Shaping a minibinder against ribonuclease VapC

The surface covered by the binder was a largely hydrophobic stretch of ribonuclease VapC from Streptosporangiaceae. A helix ran into a loop bearing a methionine and a proline, a neighboring loop offered exposed backbone, and a lysine stood at the rim. The structures and effects described here all came from calculation, and none from experiment.

The target sequence was: MIVIDAGALVKVLVEKGPSADAVRKRLVGESLTAPAHIDVEVLSVLRGLVLSGKLAADQAEAGLGLLEIMPLQRVPLPVYLRRGWQLRGNYSAYDALYLAVAETLSCPLVTSDARISRGNGARCEIEVFA

The 75-residue starting binder was: MSDKKETKAIKKAIKGQPSAKIIEEALKKIAKIDDEDNAYIRILKKFKKEKKKGRSANDLFLFLVEELFKEEEKQ

A model of the two together, with the target as the first chain:
């Protein structure tokens, strides 16, 4: 079981190359979970990539289509808000909810953001794929 | 005690991951829209073979993504 964040998920859905290949390989044999705000974050990242010319619009649309059918368990946010609040000194609210879910499920967080692994206060394993 | 209740509720909420059947039906719909021999028809045939091996829905999804990227590289 793995919690995945939006950055790592975008790599799975739309990126080519060794880093994205490594994330996809890491997910084999797992069940995937994320806090429910992951969908809005993926939408926001894809929007930014298209508007900056880094991703074609049809590639972003294909990525969203894959997200719609992806076996990904989304968990409701309210259960995690108190733990997210406790982490506010070291993490954004968005990142704190991924950590709170991973802590509660006693499983690693897979992320593309090395800064999350350098923060203090998280009680879960963090695996970085940059 | 509240931590245990939260753990149970969370584990219950993560049941119900999409089945391999949902992925297959989405592929079939896409393949039917394109009446010509195309990559989606080839991928669907490979997907059905992998599904018969009893792979999890997660692993079938990752197989699908890999096959889609392989088809793009042939272009």

The binder's fourth helix supplied most of the contacts, helped by its second helix and the loop before it. Each candidate was built on the running best and compared with it.

We began with I10→L + D59→T. Binder I10, in the first helix, had no steady contact, while D59, in the fourth, hydrogen-bonded to the backbone of target G29. Due to this pair, the predicted interaction was undermined, and we kept the starting design. No reliable placement emerged. Branched threonine may have fitted the backbone contact poorly, though the leucine could also have contributed.

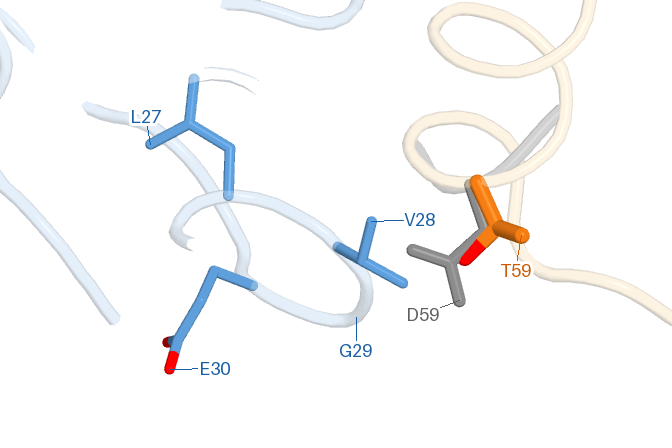
D59→T beside target V28 and G29, with the old side chain gray, the new one orange and target residues blue. The close-ups each come from a single predicted structure, whose polar contacts are dashed; the text goes by what most predictions agree on, which may be fewer bonds.

Next came K11→E + I14→K, at first-helix positions with no lasting hold on the target. The complex with this variant was predicted to be tighter, and it became the running best. Binder E11 stayed clear, but K14 now lay against target Q73. Lysine's long chain and charged tip plausibly suited that polar edge, although the two substitutions were never separated.

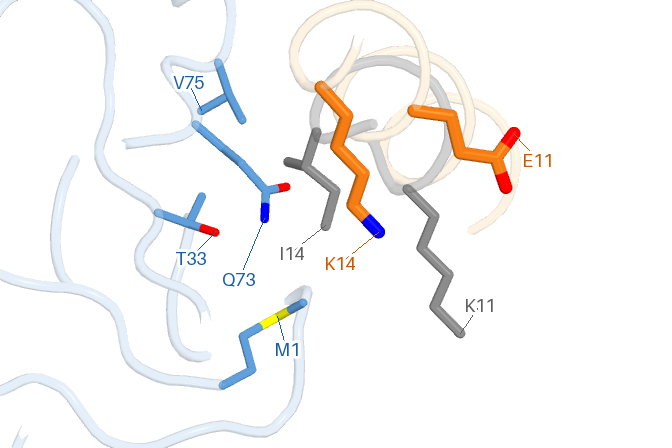
I14→K and K11→E, with target T33, Q73 and V75.

In Q17→M + N58→D, the binder's loop glutamine had rested on target P71, and its fourth-helix asparagine had hydrogen-bonded to the backbone of target L27 and E30. Predicted binding deteriorated sharply, and the candidate was dropped. The model could not dock it with confidence. Asparagine can donate hydrogen bonds to backbone carbonyls and aspartate cannot, which made position 58 the likelier culprit.

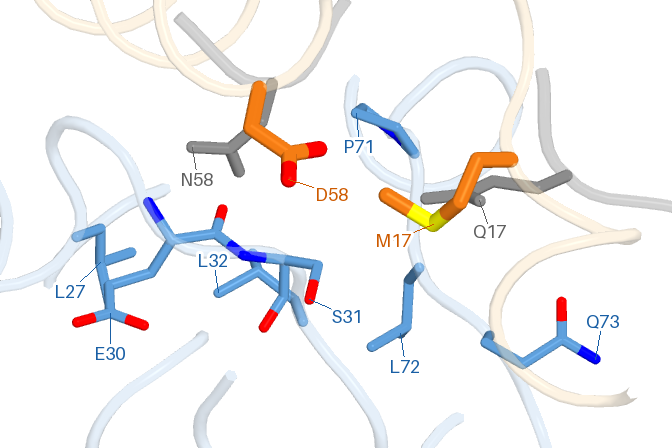
N58→D and Q17→M, with target L27, E30 and P71.

I10→Y + A57→I enlarged binder I10, which by now touched target L105, and A57, which met target P71 from the fourth helix. This left a weaker binder in the prediction, so neither was kept. The tyrosine added target M1, T33, Q73 and V75, and binder E6 gained a backbone hydrogen bond to target Y80. I57 still met the proline, but binder I23 slid from target P71 to I69, which binder A26 lost. Extra bulk may have disturbed the existing fit.

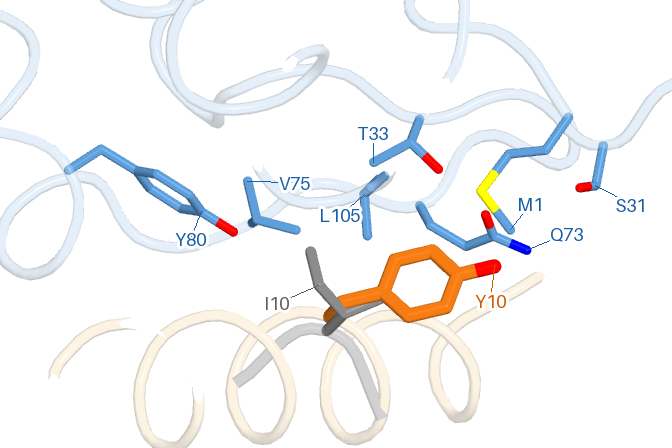
I10→Y among target M1, T33, Q73, V75 and L105.

Q17→D + F69→R put charges in place of the binder glutamine on target P71 and the fourth-helix phenylalanine against target V14, K16 and R24. Due to these substitutions, the modelled interaction was weakened, and we discarded them. The binder shifted, and D17 held no steady contact. R69 formed a salt bridge with target D21 but also approached target R24, so repulsion and lost packing probably outweighed the new bridge.

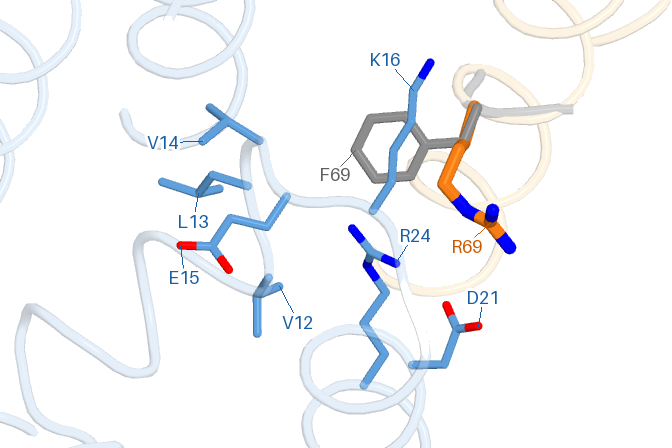
F69→R near target K16, D21 and R24.

F69→L + E72→R changed the same phenylalanine and the binder glutamate that formed a salt bridge with target K16. This complex was computed to be about as tight as the running best, which stayed in place. L69 touched only target K16, as binder E73 now did too, while R72 hydrogen-bonded to target Q59. The gains and losses apparently balanced.

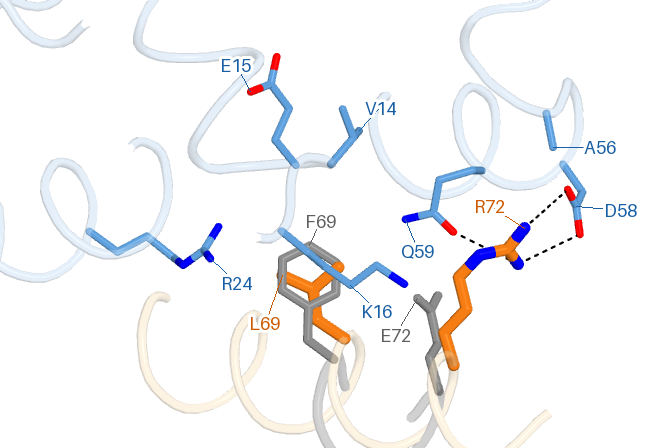
F69→L and E72→R, with target K16, R24 and Q59.

A57→G + V65→Q + L68→R all lay in the fourth helix, where A57 met target P71, V65 sat against target L66, and L68 grazed that same leucine. Predicted binding fell steeply, and the candidate was set aside. There was no dependable pose to inspect. Glycine tends to loosen helices, and polar side chains cover leucine poorly, so any of the three could have hurt.

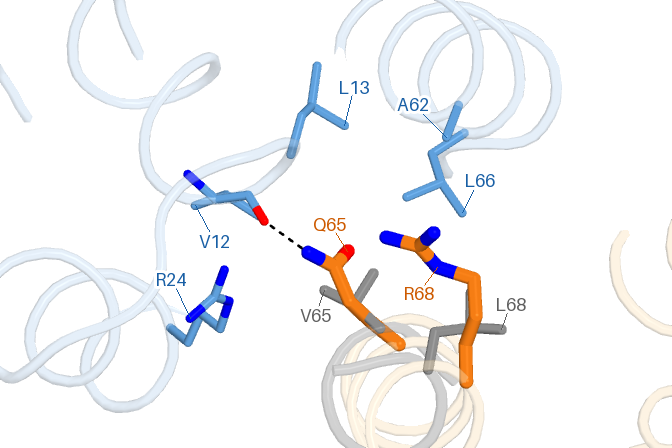
V65→Q and L68→R around target L13 and L66.

N38→G + F69→L paired a binder loop residue lacking steady contact with the phenylalanine on target V14, K16 and R24. It left a stronger predicted binder, and both were carried forward. G38 made no lasting contact, while binder L69 and E73 again met target K16. Since this leucine had also appeared in a neutral candidate, the difference might reflect glycine easing the loop, or the retention of E72.

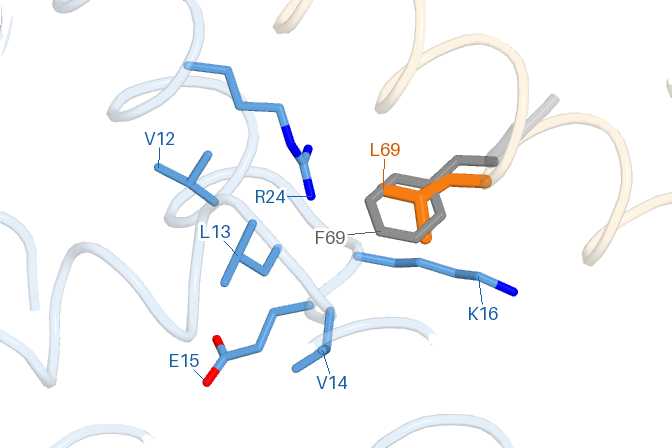
F69→L beside target V14, K16 and R24.

Then came A13→P + F61→E + L69→H. Binder A13, in the first helix, had no steady partner, and L69 touched target K16. F61, in the fourth helix, spanned target L13, L66, I69, M70 and P71. Due to this combination, the predicted interaction was badly undermined, and it went no further. No convincing complex formed. Burying a carboxylate in that hydrophobic patch was probably costly, and proline may have distorted its helix.

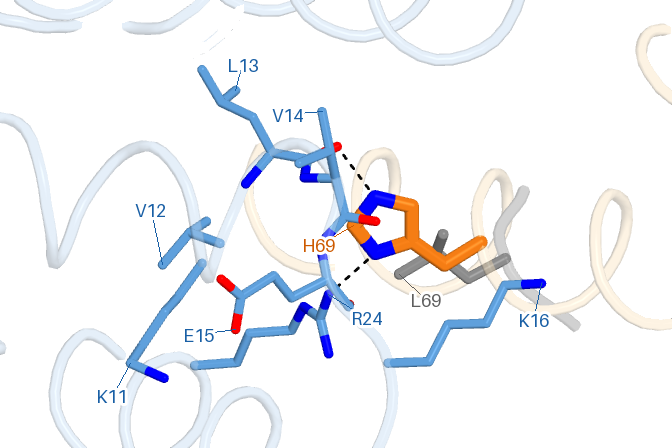
L69→H near target V14, K16 and R24.

T7→S + K32→E altered the first and second helices at positions without stable target contacts. The variant was expected to bind about as tightly as the running best and was not adopted. Neither new residue engaged the target, consistent with positions that tolerated modest surface changes.

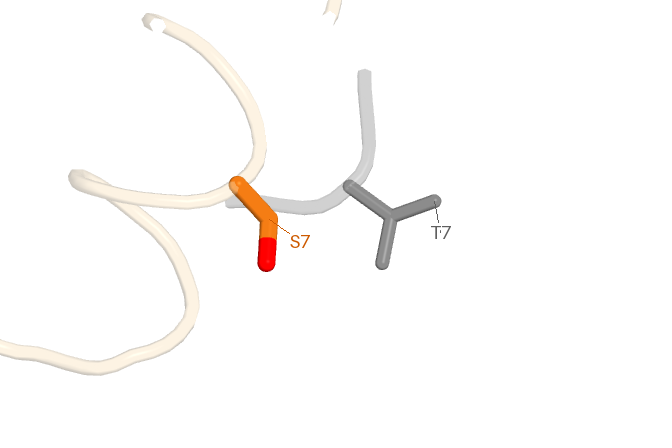
T7→S, with the old binder laid onto the new pose and no target residue close enough to draw.

A57→I + L62→A enlarged the binder alanine on target P71 and trimmed the fourth-helix leucine on target L27 and V28. Modelled binding deteriorated greatly, and we moved on without it. The binder's position became uncertain. Because isoleucine at 57 had earlier allowed a docked complex, suspicion fell mainly on alanine being too short to cover the target's leucine and valine.

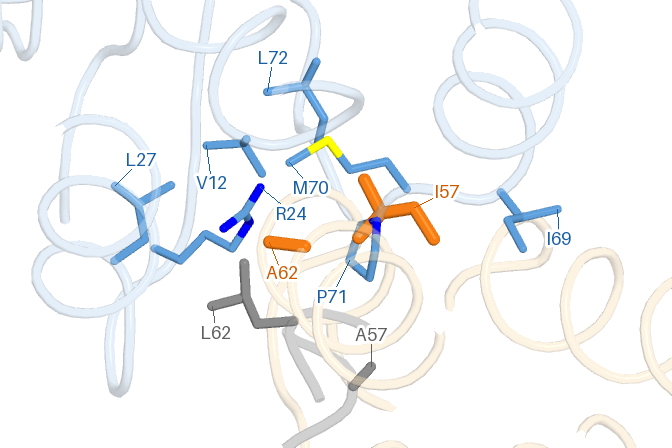
L62→A and A57→I laid onto the earlier design's pose, with target L27 and P71.

F61→M + E66→Y replaced the binder's phenylalanine on the hydrophobic patch and a fourth-helix glutamate that just brushed target R24. This left a much weaker predicted binder, which was rejected. M61 kept target L66, I69, M70 and P71 but lost L13, and Y66 found no steady partner. Even new backbone hydrogen bonds from binder A13 and K14 to target Q73 did not compensate. Flexible methionine perhaps filled the patch less well than a ring, though the contacts hardly explained so large a drop.

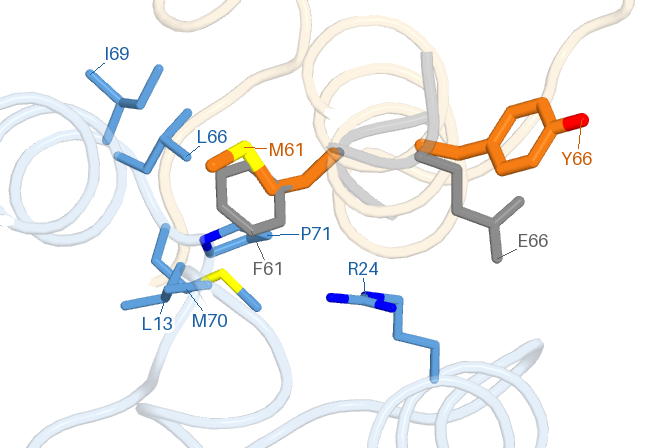
F61→M and E66→Y, with target L13, R24, L66 and M70.

N58→P + F61→E removed both the binder's hydrogen bonds to the backbone of target L27 and E30 and its ring over the patch. Due to the pair, the computed interaction was severely undermined, and the running best stood. No trustworthy arrangement was found. Proline cannot donate hydrogen bonds, and glutamate again faced hydrophobic surroundings, so either might have sufficed.

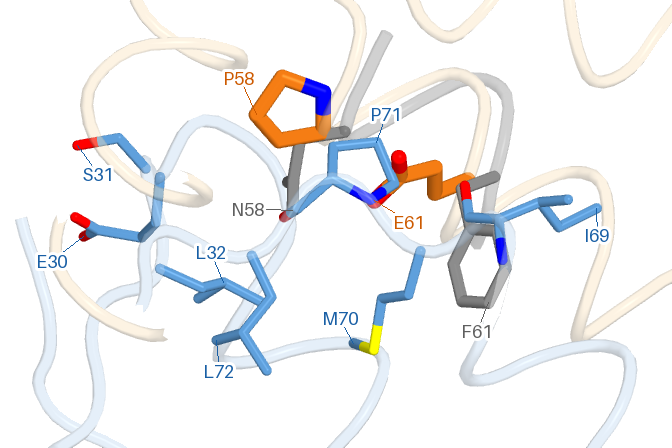
F61→E and N58→P laid onto the earlier design's pose, with target E30, M70 and P71.

In D59→N + L69→K, the binder aspartate had touched target V28 and hydrogen-bonded to the G29 backbone, and the leucine had leaned on target K16. The complex was predicted to be far looser, so both were abandoned. Docking gave no clear answer. Lysine could have been repelled by target K16 and R24, and asparagine may have been a poorer hydrogen-bond acceptor than aspartate.

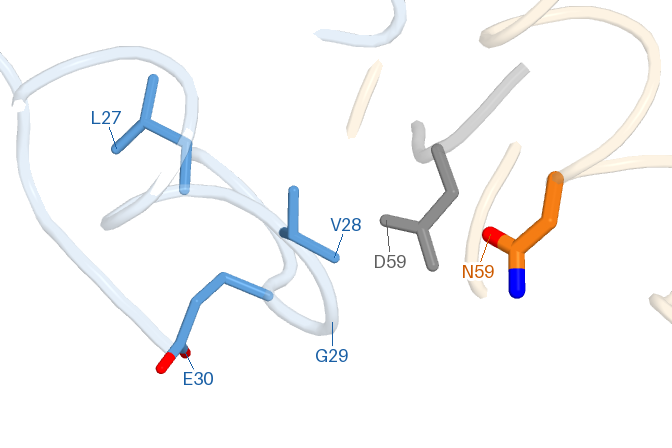
D59→N laid onto the earlier design's pose, beside target V28 and G29.

P18→W + F61→L + L68→Y changed the binder's loop proline on target I69 and M70, its central phenylalanine, and the leucine skimming target L66. Expected binding worsened dramatically, and nothing was retained. The model settled on no credible pose. Large rings may have crowded the edges while leucine underfilled the center.

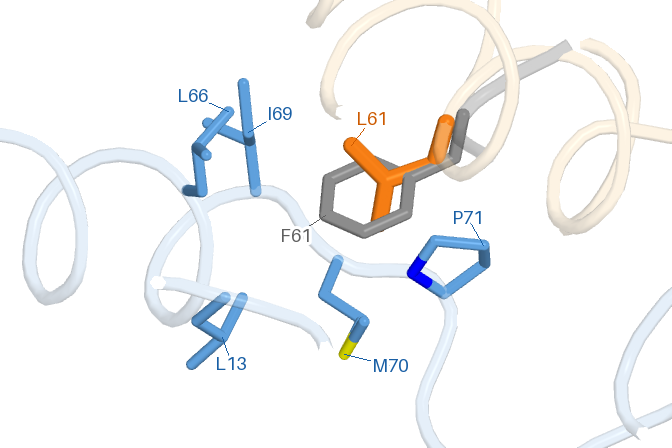
F61→L facing target L13, L66, I69, M70 and P71.

Q17→L + I41→E involved the binder's loop glutamine, now lying against target L72 and Q73, and a third-helix isoleucine with no steady contact. The pair left a stronger binder by prediction and became the running best. L17 kept those neighbors and added target P71, while E41 stayed off the interface. Leucine's compact hydrophobic shape plausibly suited this loop, although the glutamate may have shared the credit.

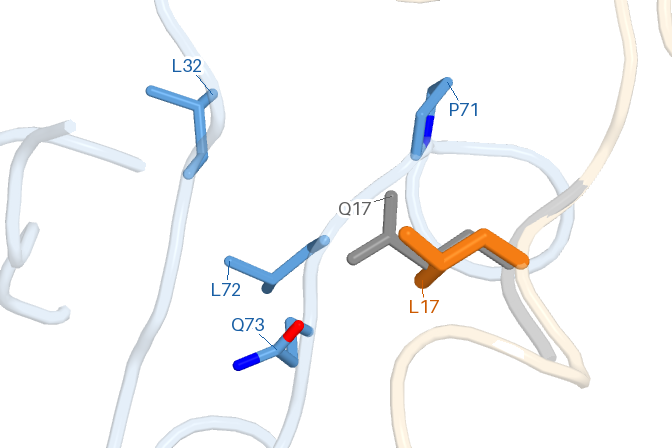
Q17→L against target P71, L72 and Q73.

I22→D + I33→S + L68→V changed two second-helix isoleucines without steady contacts and the binder leucine that by now rested on target L66. Due to these substitutions, the predicted interaction was reinforced, and all were kept. D22 and S33 did not engage the target. V68 stayed on target L66, and binder L64 joined it there. The shorter side chain may have let the helix settle closer, but its effect was not isolated.

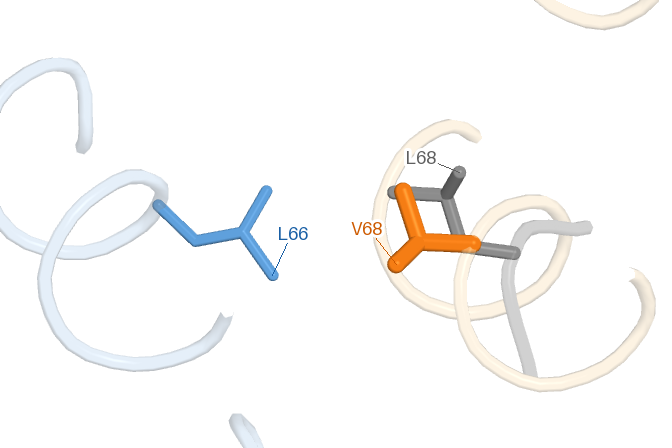
L68→V beside target L66.

That candidate was the overall best, with a confidently modelled interface and predicted binding far stronger than at the start. It carried K11→E + I14→K + Q17→L + I22→D + I33→S + N38→G + I41→E + L68→V + F69→L.

Its sequence was: MSDKKETKAIEKAKKGLPSAKDIEEALKKIAKSDDEDGAYERILKKFKKEKKKGRSANDLFLFLVEEVLKEEEKQ

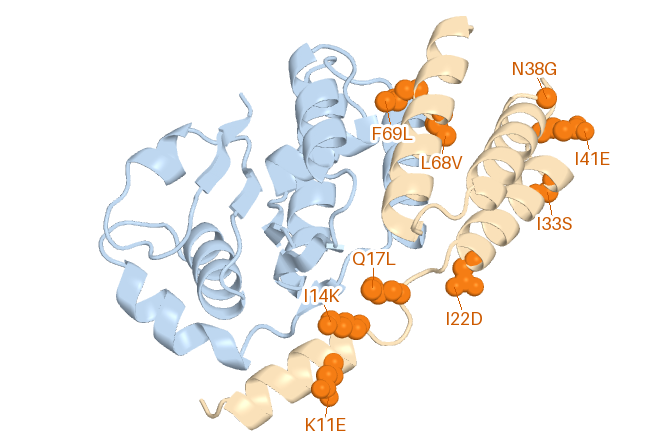
The final complex, with the target pale blue, the binder pale orange and side chains that differ from the start as orange spheres.

Taken together, the predictions favored a hydrophobic center with precise polar anchors, though substitutions always came in groups and individual roles remained inferences. Binder F61 covered target L13, L66 and I69 through P71, with L64, V65 and V68 gathered on target L66 and L62 on target L27 and V28. Binder N58 and D59 held the target backbone around L27 to G29 and E30. Every candidate replacing N58, D59 or F61 fared worse.

Around that center, the predictions favored compact nonpolar side chains at binder positions 17, 18 and 57 on the target's proline loop, a lysine at 14 against target Q73, and a leucine at 69 beside target K16. The things to avoid were charge on the hydrophobic patch, positive charge at binder position 69, a shortened side chain at 62, and extra bulk that added edge contacts at the expense of the central fit.